We started with a nanobody of 114 residues, set against a mostly helical face of its target, the probable GTP-binding protein EngB from Burkholderiales. Nothing was measured at the bench: all structures and effects on binding were computed.

The target: MPQTPAPASAAPSLPTSEDRVALAWMHTARFLTTASTLNQLPTVTVPEIAFVGRSNAGKSTAINTLTQQRQLAFASKKPGRTQHINLFALGKQGVTDAVLADLPGYGYAAVSREDKLRWQRVMLNYLVQRESLSAFVLLCDPRLGLTELDEALLDALRPRVQAGLRFLVLLTKADKLTRAEQAKALSIVRLQAGGGEVRLFSALKKQGVTEVAHLLWQWTHPAGAATTDEPTLVTQVP

The starting nanobody: QVQLVESGGGLVQVGGSLRLSCVVSGSFFSFAIMGWYRQAPGKRREMVADILGKSVTDYAGSVKGRFTISRDNAKKTSYLQMNNVKPEDTGVYYCRLDDLRPYWGQGTQVTVSS

Predicted starting complex, target first:
């Protein structure tokens, strides 16, 4: 079949039908529940994707951009106000087929020492032990690369990754970098991560949104399983 | 299964230095928080220092500038460098690890002599 000549090498690919499906799916995101302890989390029988990262890495903005919802995930600048795990359901026509988990940011500056100890413990237990967790997205500022804490978290999760847990390192705020700097950051972070996927992302320029949505769709809807593994349909007429 | 063993305690003169070590056996996450606490006779156990990763540190005000916490994840070891020690630094020093749950060591005695 004849192919249109590709535009200059910088031009993005045109969206596929699967890209449009993935974006529409991301836009179905809706609040499910919040928890301050692990025992408050519901048992989830569909794939669960966690968003993690240092405070101020742009996690809430990335979630809101991917879901096209201004306040679905909310960044708090007040110490102690971002101490909950928030769950969001995904799926068309009210049928949940995946869950997103927005975990508290980790790091240093804005929290009491007691809260730091509590959140570190809760976050590690979630990431290590949560049975429904099938993937995570690690938010990273490409100007810093993976920090020592990011690498420590990846090391703690390496046994689960080797057992099938997937991950994406999302290089946020890519609009702050030149193209050469973006290419360098990708190369460095791929080496630091030692596996998984690495993608550039800009909420401002909408860079990487479709690509990430497609990846998360693929991870939660593996080929050949969709129709036979779907729950009994509940008919909903618009 | 997780055990913490402190060492390096003992007698030290006022103004002197001492280095405490804490070796962790069993499971250990490099993302864990390692800490040092102390208990003087007749007093509550108090935090001295803790560290997340290699550089996110907190110190009690009474030891800031004199004590330094560090860690070596390859050796599963935490260190407390105690410089310019004072009589009020006397007590039993406990290592703490916070990973999936908190763990404590048995303690090591530090005695600062005048």
């Amino acid at each position: 079949m004849p192919q249109t000549p590709a535009p200059a090498s910088a031009a993005p690919s045109l969206p596929t039908s699967e890209d449009r499906v993935a974006l529409a799916w991301m836009h179905t995101a809706r609040f499910l529940t919040t928890a301050s302890t692990l025992n408050q989390l519901p048992t989830v029988t569909v794939p669960e994707i966690a968003f993690v990262g240092r405070s101020n890495a742009g996690k809430s903005t990335a979630i809101n951009t991917l879901t096209q919802q201004r306040q679905l995930a909310f960044a708090s600048k007040k110490p102690g106000r971002t101490q909950h795990i928030n769950l969001f359901a995904l799926g068309k026509q009210g049928v949940t087929d995946a869950v997103l988990a927005d975990l508290p940011g980790y790091g240093y500056a804005a929290v009491s020492r007691e809260d730091k100890l509590r959140w570190q413990r809760v976050m590690l237990n979630y990431l290590v032990q949560r049975e429904s967790l099938s993937a995570f997205v690690l938010l990273c500022d490409p100007r810093l690369g993976l920090t020592e804490l990011d690498e420590a978290l990846l090391d703690a999760l390496r046994p689960r990754v080797q057992a099938g847990l997937r991950f994406l390192v999302l290089l946020t705020k890519a609009d702050k970098l030149t193209r050469a700097e973006q290419a360098k950051a990708l190369s460095i972070v791929r080496l630091q991560a030692g596996g998984g996927e690495v993608r550039l992302f800009s909420a401002l320029k909408k860079q990487g949104v479709t690509e990430v949505a497609h990846l998360l769709w693929q991870w939660t809807h593996p080929a050949g399983a969709a129709t036979t593994d779907e729950p009994t349909l509940v008919t909903q007429v618009p | 299964q997780v055990q913490l063993v402190e060492s390096g305690g003992g007698l030290v003169q006022v103004g002197g230095s001492l280095r405490l070590s804490c070796v962790v056996s069993g499971s250990f996450f490099s993302f864990a928080i390692m800490g040092w606490y102390r208990q003087a006779p007749g007093k509550r156990r108090e935090m001295v220092a803790d560290i997340l990763g290699k550089s996110v540190t907190d110190y009690a005000g009474s030891v800031k500038g004199r004590f330094t916490i560090s860690r070596d994840n390859a050796k599963k070891t935490s260190y407390l460098q105690m410089n310019n020690v004072k009589p009020e630094d006397t007590g039993v020093y406990y290592c703490r690890l916070d990973d999936l749950r908190p763990y404590w060591g048995q303690g090591t005695q530090v005695t600062v002599s005048s």

Numbering here is sequential along each chain, with no antibody scheme. From CDR1, Phe31 lay in a hydrophobic patch that included the target's Met123, Leu124, Leu149 and Leu153. CDR2 hydrogen-bonded to the target's Glu148 and formed salt bridges with its Arg113 and Lys116, while CDR3 ran along the target helix from Arg121 to Val128.

## Candidate 1: Asp98Gly/Leu100Asp

Asp98Gly/Leu100Asp, in CDR3, was predicted to impair binding severely. Asp98 had formed a salt bridge with the target's Arg121, and Leu100 had covered its Leu124, Asn125 and Val128. The variant could not be placed reliably. Losing a charge pair and putting a carboxylate on a greasy surface could each have been costly. The starting design remained our template, the best so far.

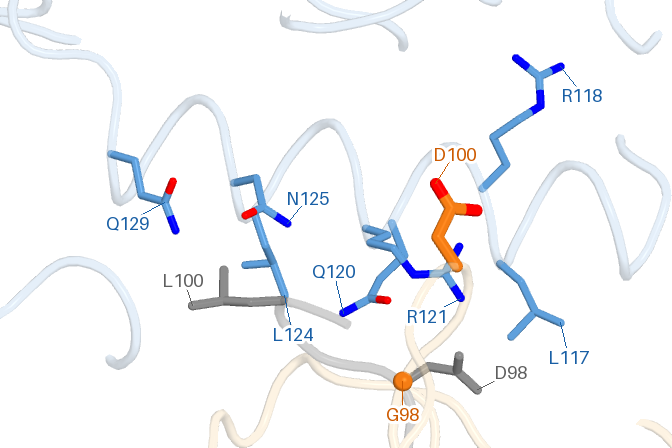
Asp98Gly/Leu100Asp is overlaid on the earlier pose, with old side chains gray, new ones orange and target residues, including Arg121 and Leu124, blue. Each close-up shows one of several predicted models, with close polar atoms joined by dashes; a bond that most other predictions lack is treated as absent in the text.

## Candidate 2: Val56Ile

Val56Ile, in CDR2, gave a better predicted binder and became the template. Valine had only grazed the target's Lys116, Glu148 and Leu149, whereas isoleucine rested against Leu149. The extra carbon probably improved the hydrophobic fit, although contacts also shifted elsewhere.

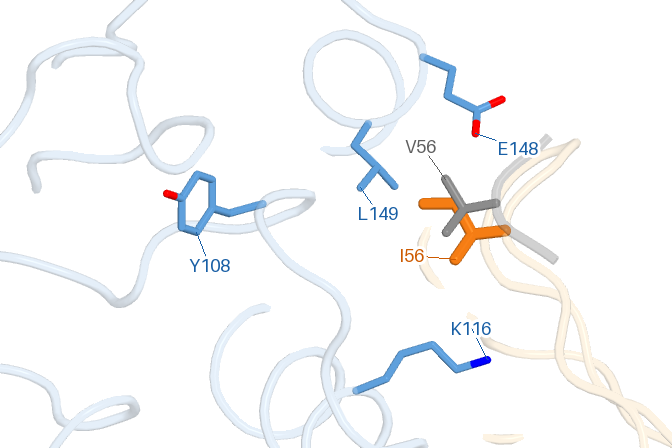
Val56Ile is shown with the target's Lys116, Glu148 and Leu149.

## Candidate 3: Ala32Arg

Ala32Arg, in CDR1, was expected to hurt badly. Alanine had hardly reached the target's Gln120. Arginine leaned on the target's Leu124, but the binder's Phe31 lost contact with target Trp119, and its Asp50 lost the salt bridge to target Lys116. A long, charged side chain may have unsettled the surrounding fit.

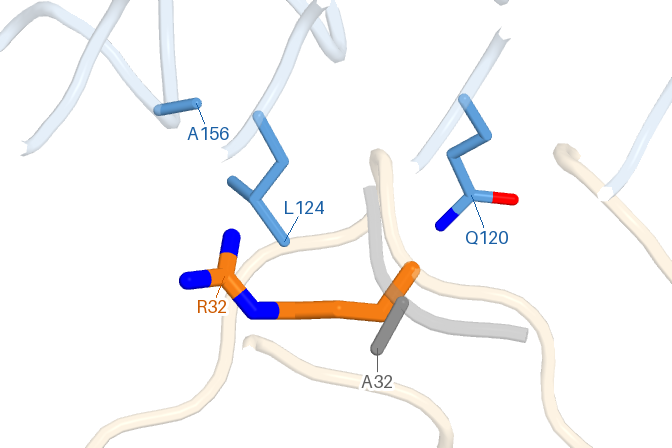
Ala32Arg appears beside the target's Gln120, Leu124 and Ala156.

## Candidate 4: Asp99Gln

The CDR3 mutation Asp99Gln was predicted to improve binding, and it was carried forward. Neither residue did more than brush the target around Leu124. Nearby, however, the binder's Asp98 gained packing against target Leu117, and its Leu100 recovered a backbone hydrogen bond to target Asn125. The benefit may have come indirectly, through how the loop settled.

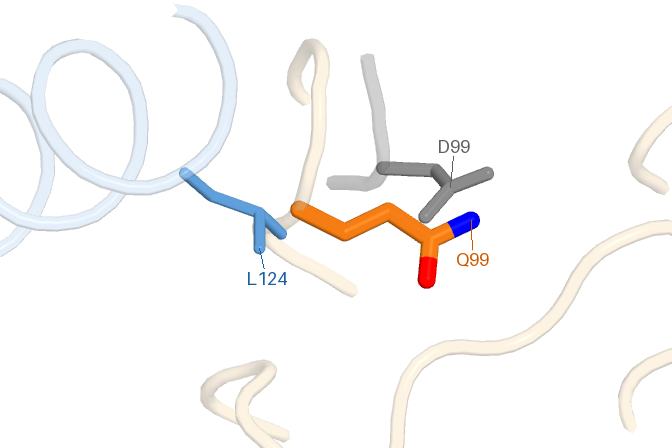
Asp99Gln is drawn with the target's Leu124.

## Candidate 5: Leu100Val

Leu100Val made a far poorer predicted binder. Leucine had nestled against the target's Leu124, Asn125 and Val128, while valine only skimmed that helix and lacked the backbone bond to Asn125. The binder's Phe31 also lost some packing. Being hydrophobic was apparently insufficient without leucine's reach and shape.

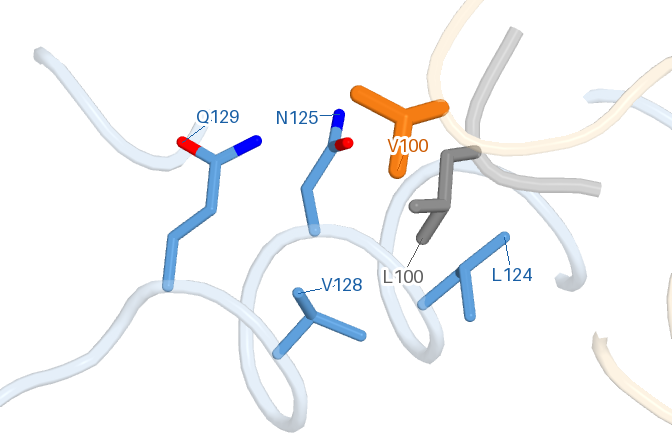
Leu100Val is shown with the target's Leu124, Asn125, Val128 and Gln129.

## Candidate 6: Arg101Lys

Arg101Lys left predicted binding about the same, so the template stood. At this CDR3 position, both positive side chains made only glancing contact with the target's Arg121, which presumably left little to gain or lose.

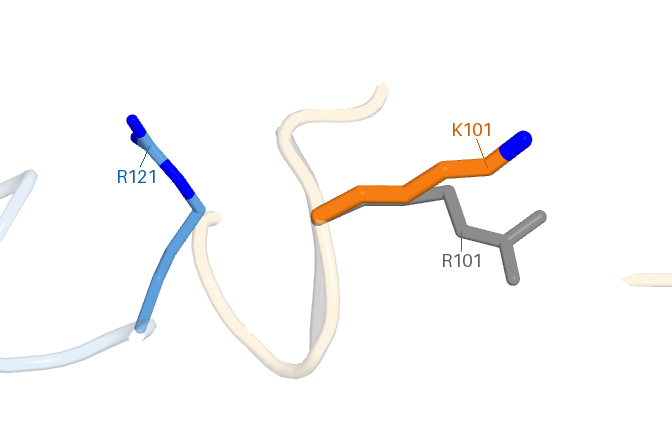
Arg101Lys appears next to the target's Arg121.

## Candidate 7: Asp58Gln

In CDR2, Asp58Gln was predicted to impair binding. Aspartate had formed a salt bridge with the target's Arg113. Glutamine lay against that arginine and hydrogen-bonded to the target's Lys116, but on this positive patch, neutral contacts seemed an inadequate substitute for a negative charge.

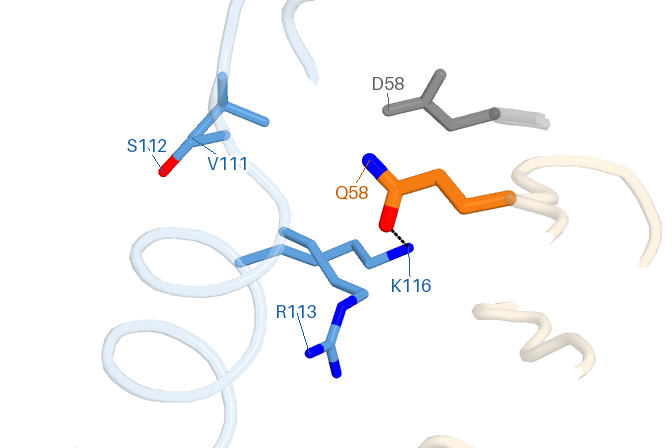
Asp58Gln is drawn near the target's Arg113 and Lys116.

## Candidate 8: Leu52Arg/Asp98Asn

Leu52Arg/Asp98Asn was expected to help, and both mutations entered the template. In CDR2, Arg52 lay against the target's Leu149, as leucine had. In CDR3, Asn98 traded the salt bridge with target Arg121 for a hydrogen bond and packing, and added a hydrogen bond to the backbone of target Leu117. Elsewhere, the binder's Asp58 gained a salt bridge to target Lys116, and its Tyr59 backbone bonded to target Arg113. This richer polar network was a plausible cause, but neither mutation was tested alone.

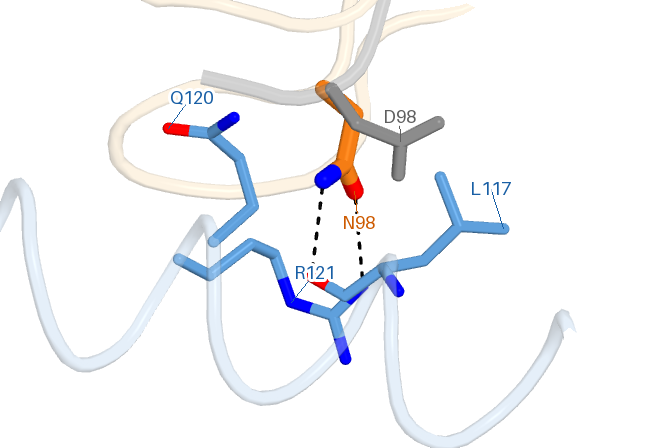
Asp98Asn is shown with the target's Leu117, Gln120 and Arg121.

## Candidate 9: Asn98Asp/Gln99Asp

Asn98Asp/Gln99Asp, which restored both original aspartates, produced a poorer predicted binder. Asp98 recovered the salt bridge to the target's Arg121 but gave up asparagine's hydrogen bonds and packing there and at Leu117. The binder's position 99 stayed peripheral. This suggested that the loop preferred the neutral pair, even beside a positive target residue.

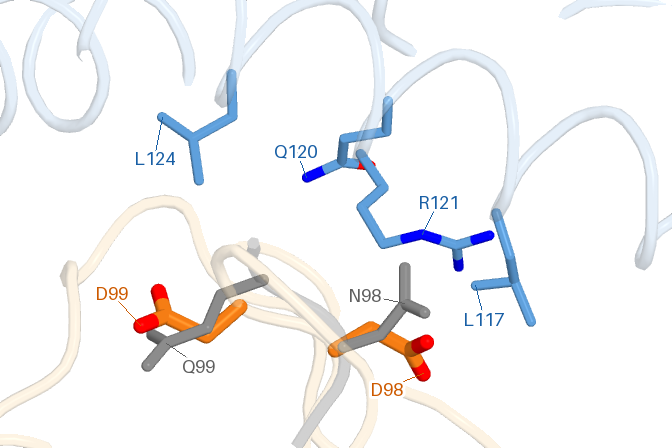
Asn98Asp/Gln99Asp appears with the target's Leu117, Arg121 and Leu124.

## Candidate 10: Gly53His

Gly53His, in CDR2, was expected to hurt greatly. Glycine had sat in light contact with the target's Glu148 and Leu149, and no dependable pose emerged with histidine. The ring may have lacked room, or the loop may have needed glycine's backbone freedom.

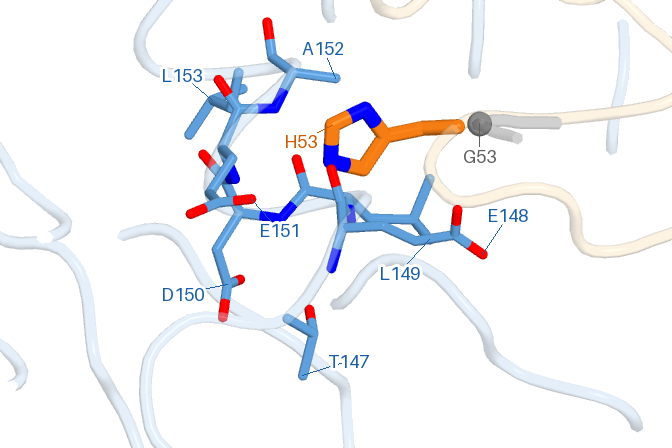
Gly53His is laid onto the earlier pose, near the target's Glu148 and Leu149.

## Candidate 11: Ser55Thr

Ser55Thr was predicted to impair binding sharply. This CDR2 serine had hydrogen-bonded to the target's Glu148 through both backbone and side chain. Threonine kept a hydroxyl, but its added methyl might have disturbed that geometry. The variant's placement was too uncertain to confirm this.

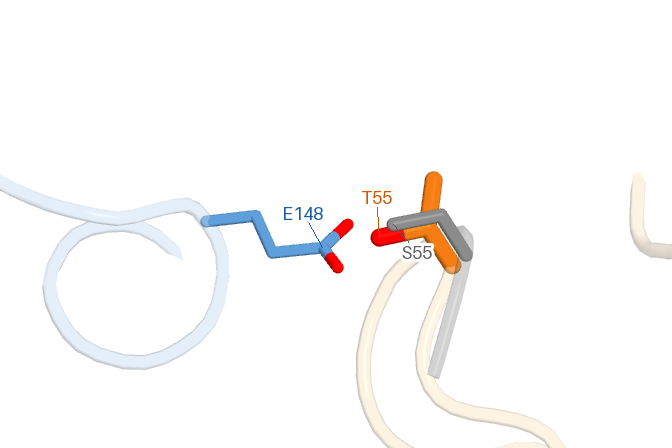
Ser55Thr is superimposed on the earlier pose beside the target's Glu148.

## Candidate 12: Pro102Ile

With Pro102Ile, in CDR3, predicted binding was essentially unchanged, and the template kept proline. Either residue rested on the target's Arg121. The binder's Asp58 and Tyr59 lost polar contacts, at no evident net cost.

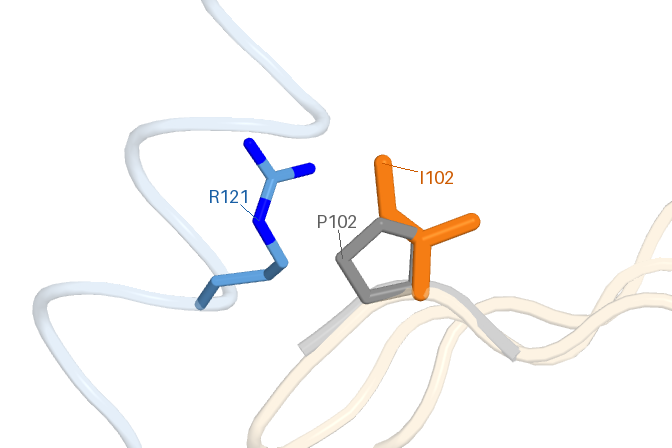
Pro102Ile is drawn with the target's Arg121.

## Candidate 13: Ile33Leu/Pro102Gly

Ile33Leu/Pro102Gly was expected neither to help nor to hurt, and was not retained. In CDR1, leucine kept isoleucine's contacts with the target's Leu117 and Gln120, though not Lys116. In CDR3, glycine largely let go of the target's Arg121. Both positions appeared tolerant, although opposing effects could have cancelled.

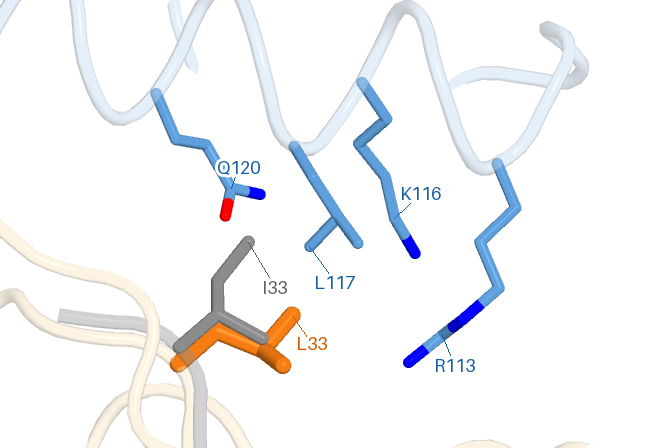
Ile33Leu is shown with the target's Lys116, Leu117 and Gln120.

## Candidate 14: Phe29Pro/Asp58Ser

Phe29Pro/Asp58Ser yielded a much poorer predicted binder, which sat in a different pose. In CDR1, Phe29 had covered the target's Leu124, Val128 and Ala156, whereas proline held no consistent contact. Ser58 lacked aspartate's salt bridges to the target's Arg113 and Lys116, and merely brushed its Pro159. Either loss might have displaced the nanobody.

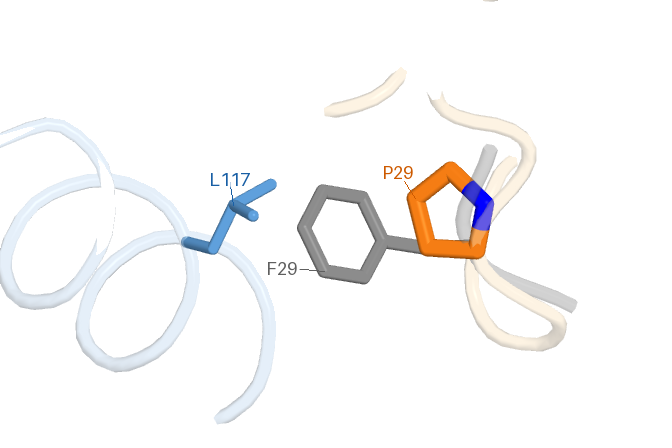
Phe29Pro appears with the target's Leu117, the old binder overlaid on the new pose.

## The resulting design and its lessons

The best design was candidate 8, carrying Leu52Arg/Val56Ile/Asp98Asn/Asp99Gln. It was a far better predicted binder than the start, with a confidently modelled interface.

Its sequence: QVQLVESGGGLVQVGGSLRLSCVVSGSFFSFAIMGWYRQAPGKRREMVADIRGKSITDYAGSVKGRFTISRDNAKKTSYLQMNNVKPEDTGVYYCRLNQLRPYWGQGTQVTVSS

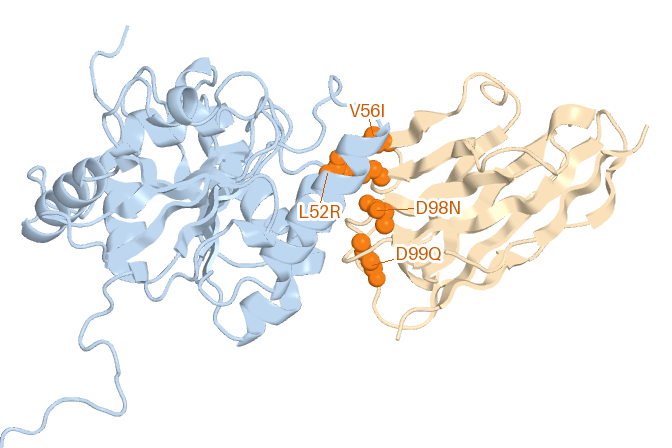
The whole final complex is shown with the target pale blue, the binder pale orange and the side chains that differ from the start as orange spheres.

So what did this target want? The predictions favored substantial hydrophobic side chains over its Leu124, Val128 and Leu149, supplied by the binder's Phe29, Phe31, Ile56 and Leu100. They favored acidic residues, the binder's Asp50 and Asp58, facing the target's Arg113 and Lys116 patch, and Ser55 bonding to the target's Glu148. Near the target's Arg121, they preferred neutral amides at binder positions 98 and 99 to a pair of aspartates.

Binder positions 101 and 102 tolerated what was tried. The predictions argued against bulky residues at binder positions 32 and 53, branching at 55, loss of the charge at 58, and a shorter side chain at 100.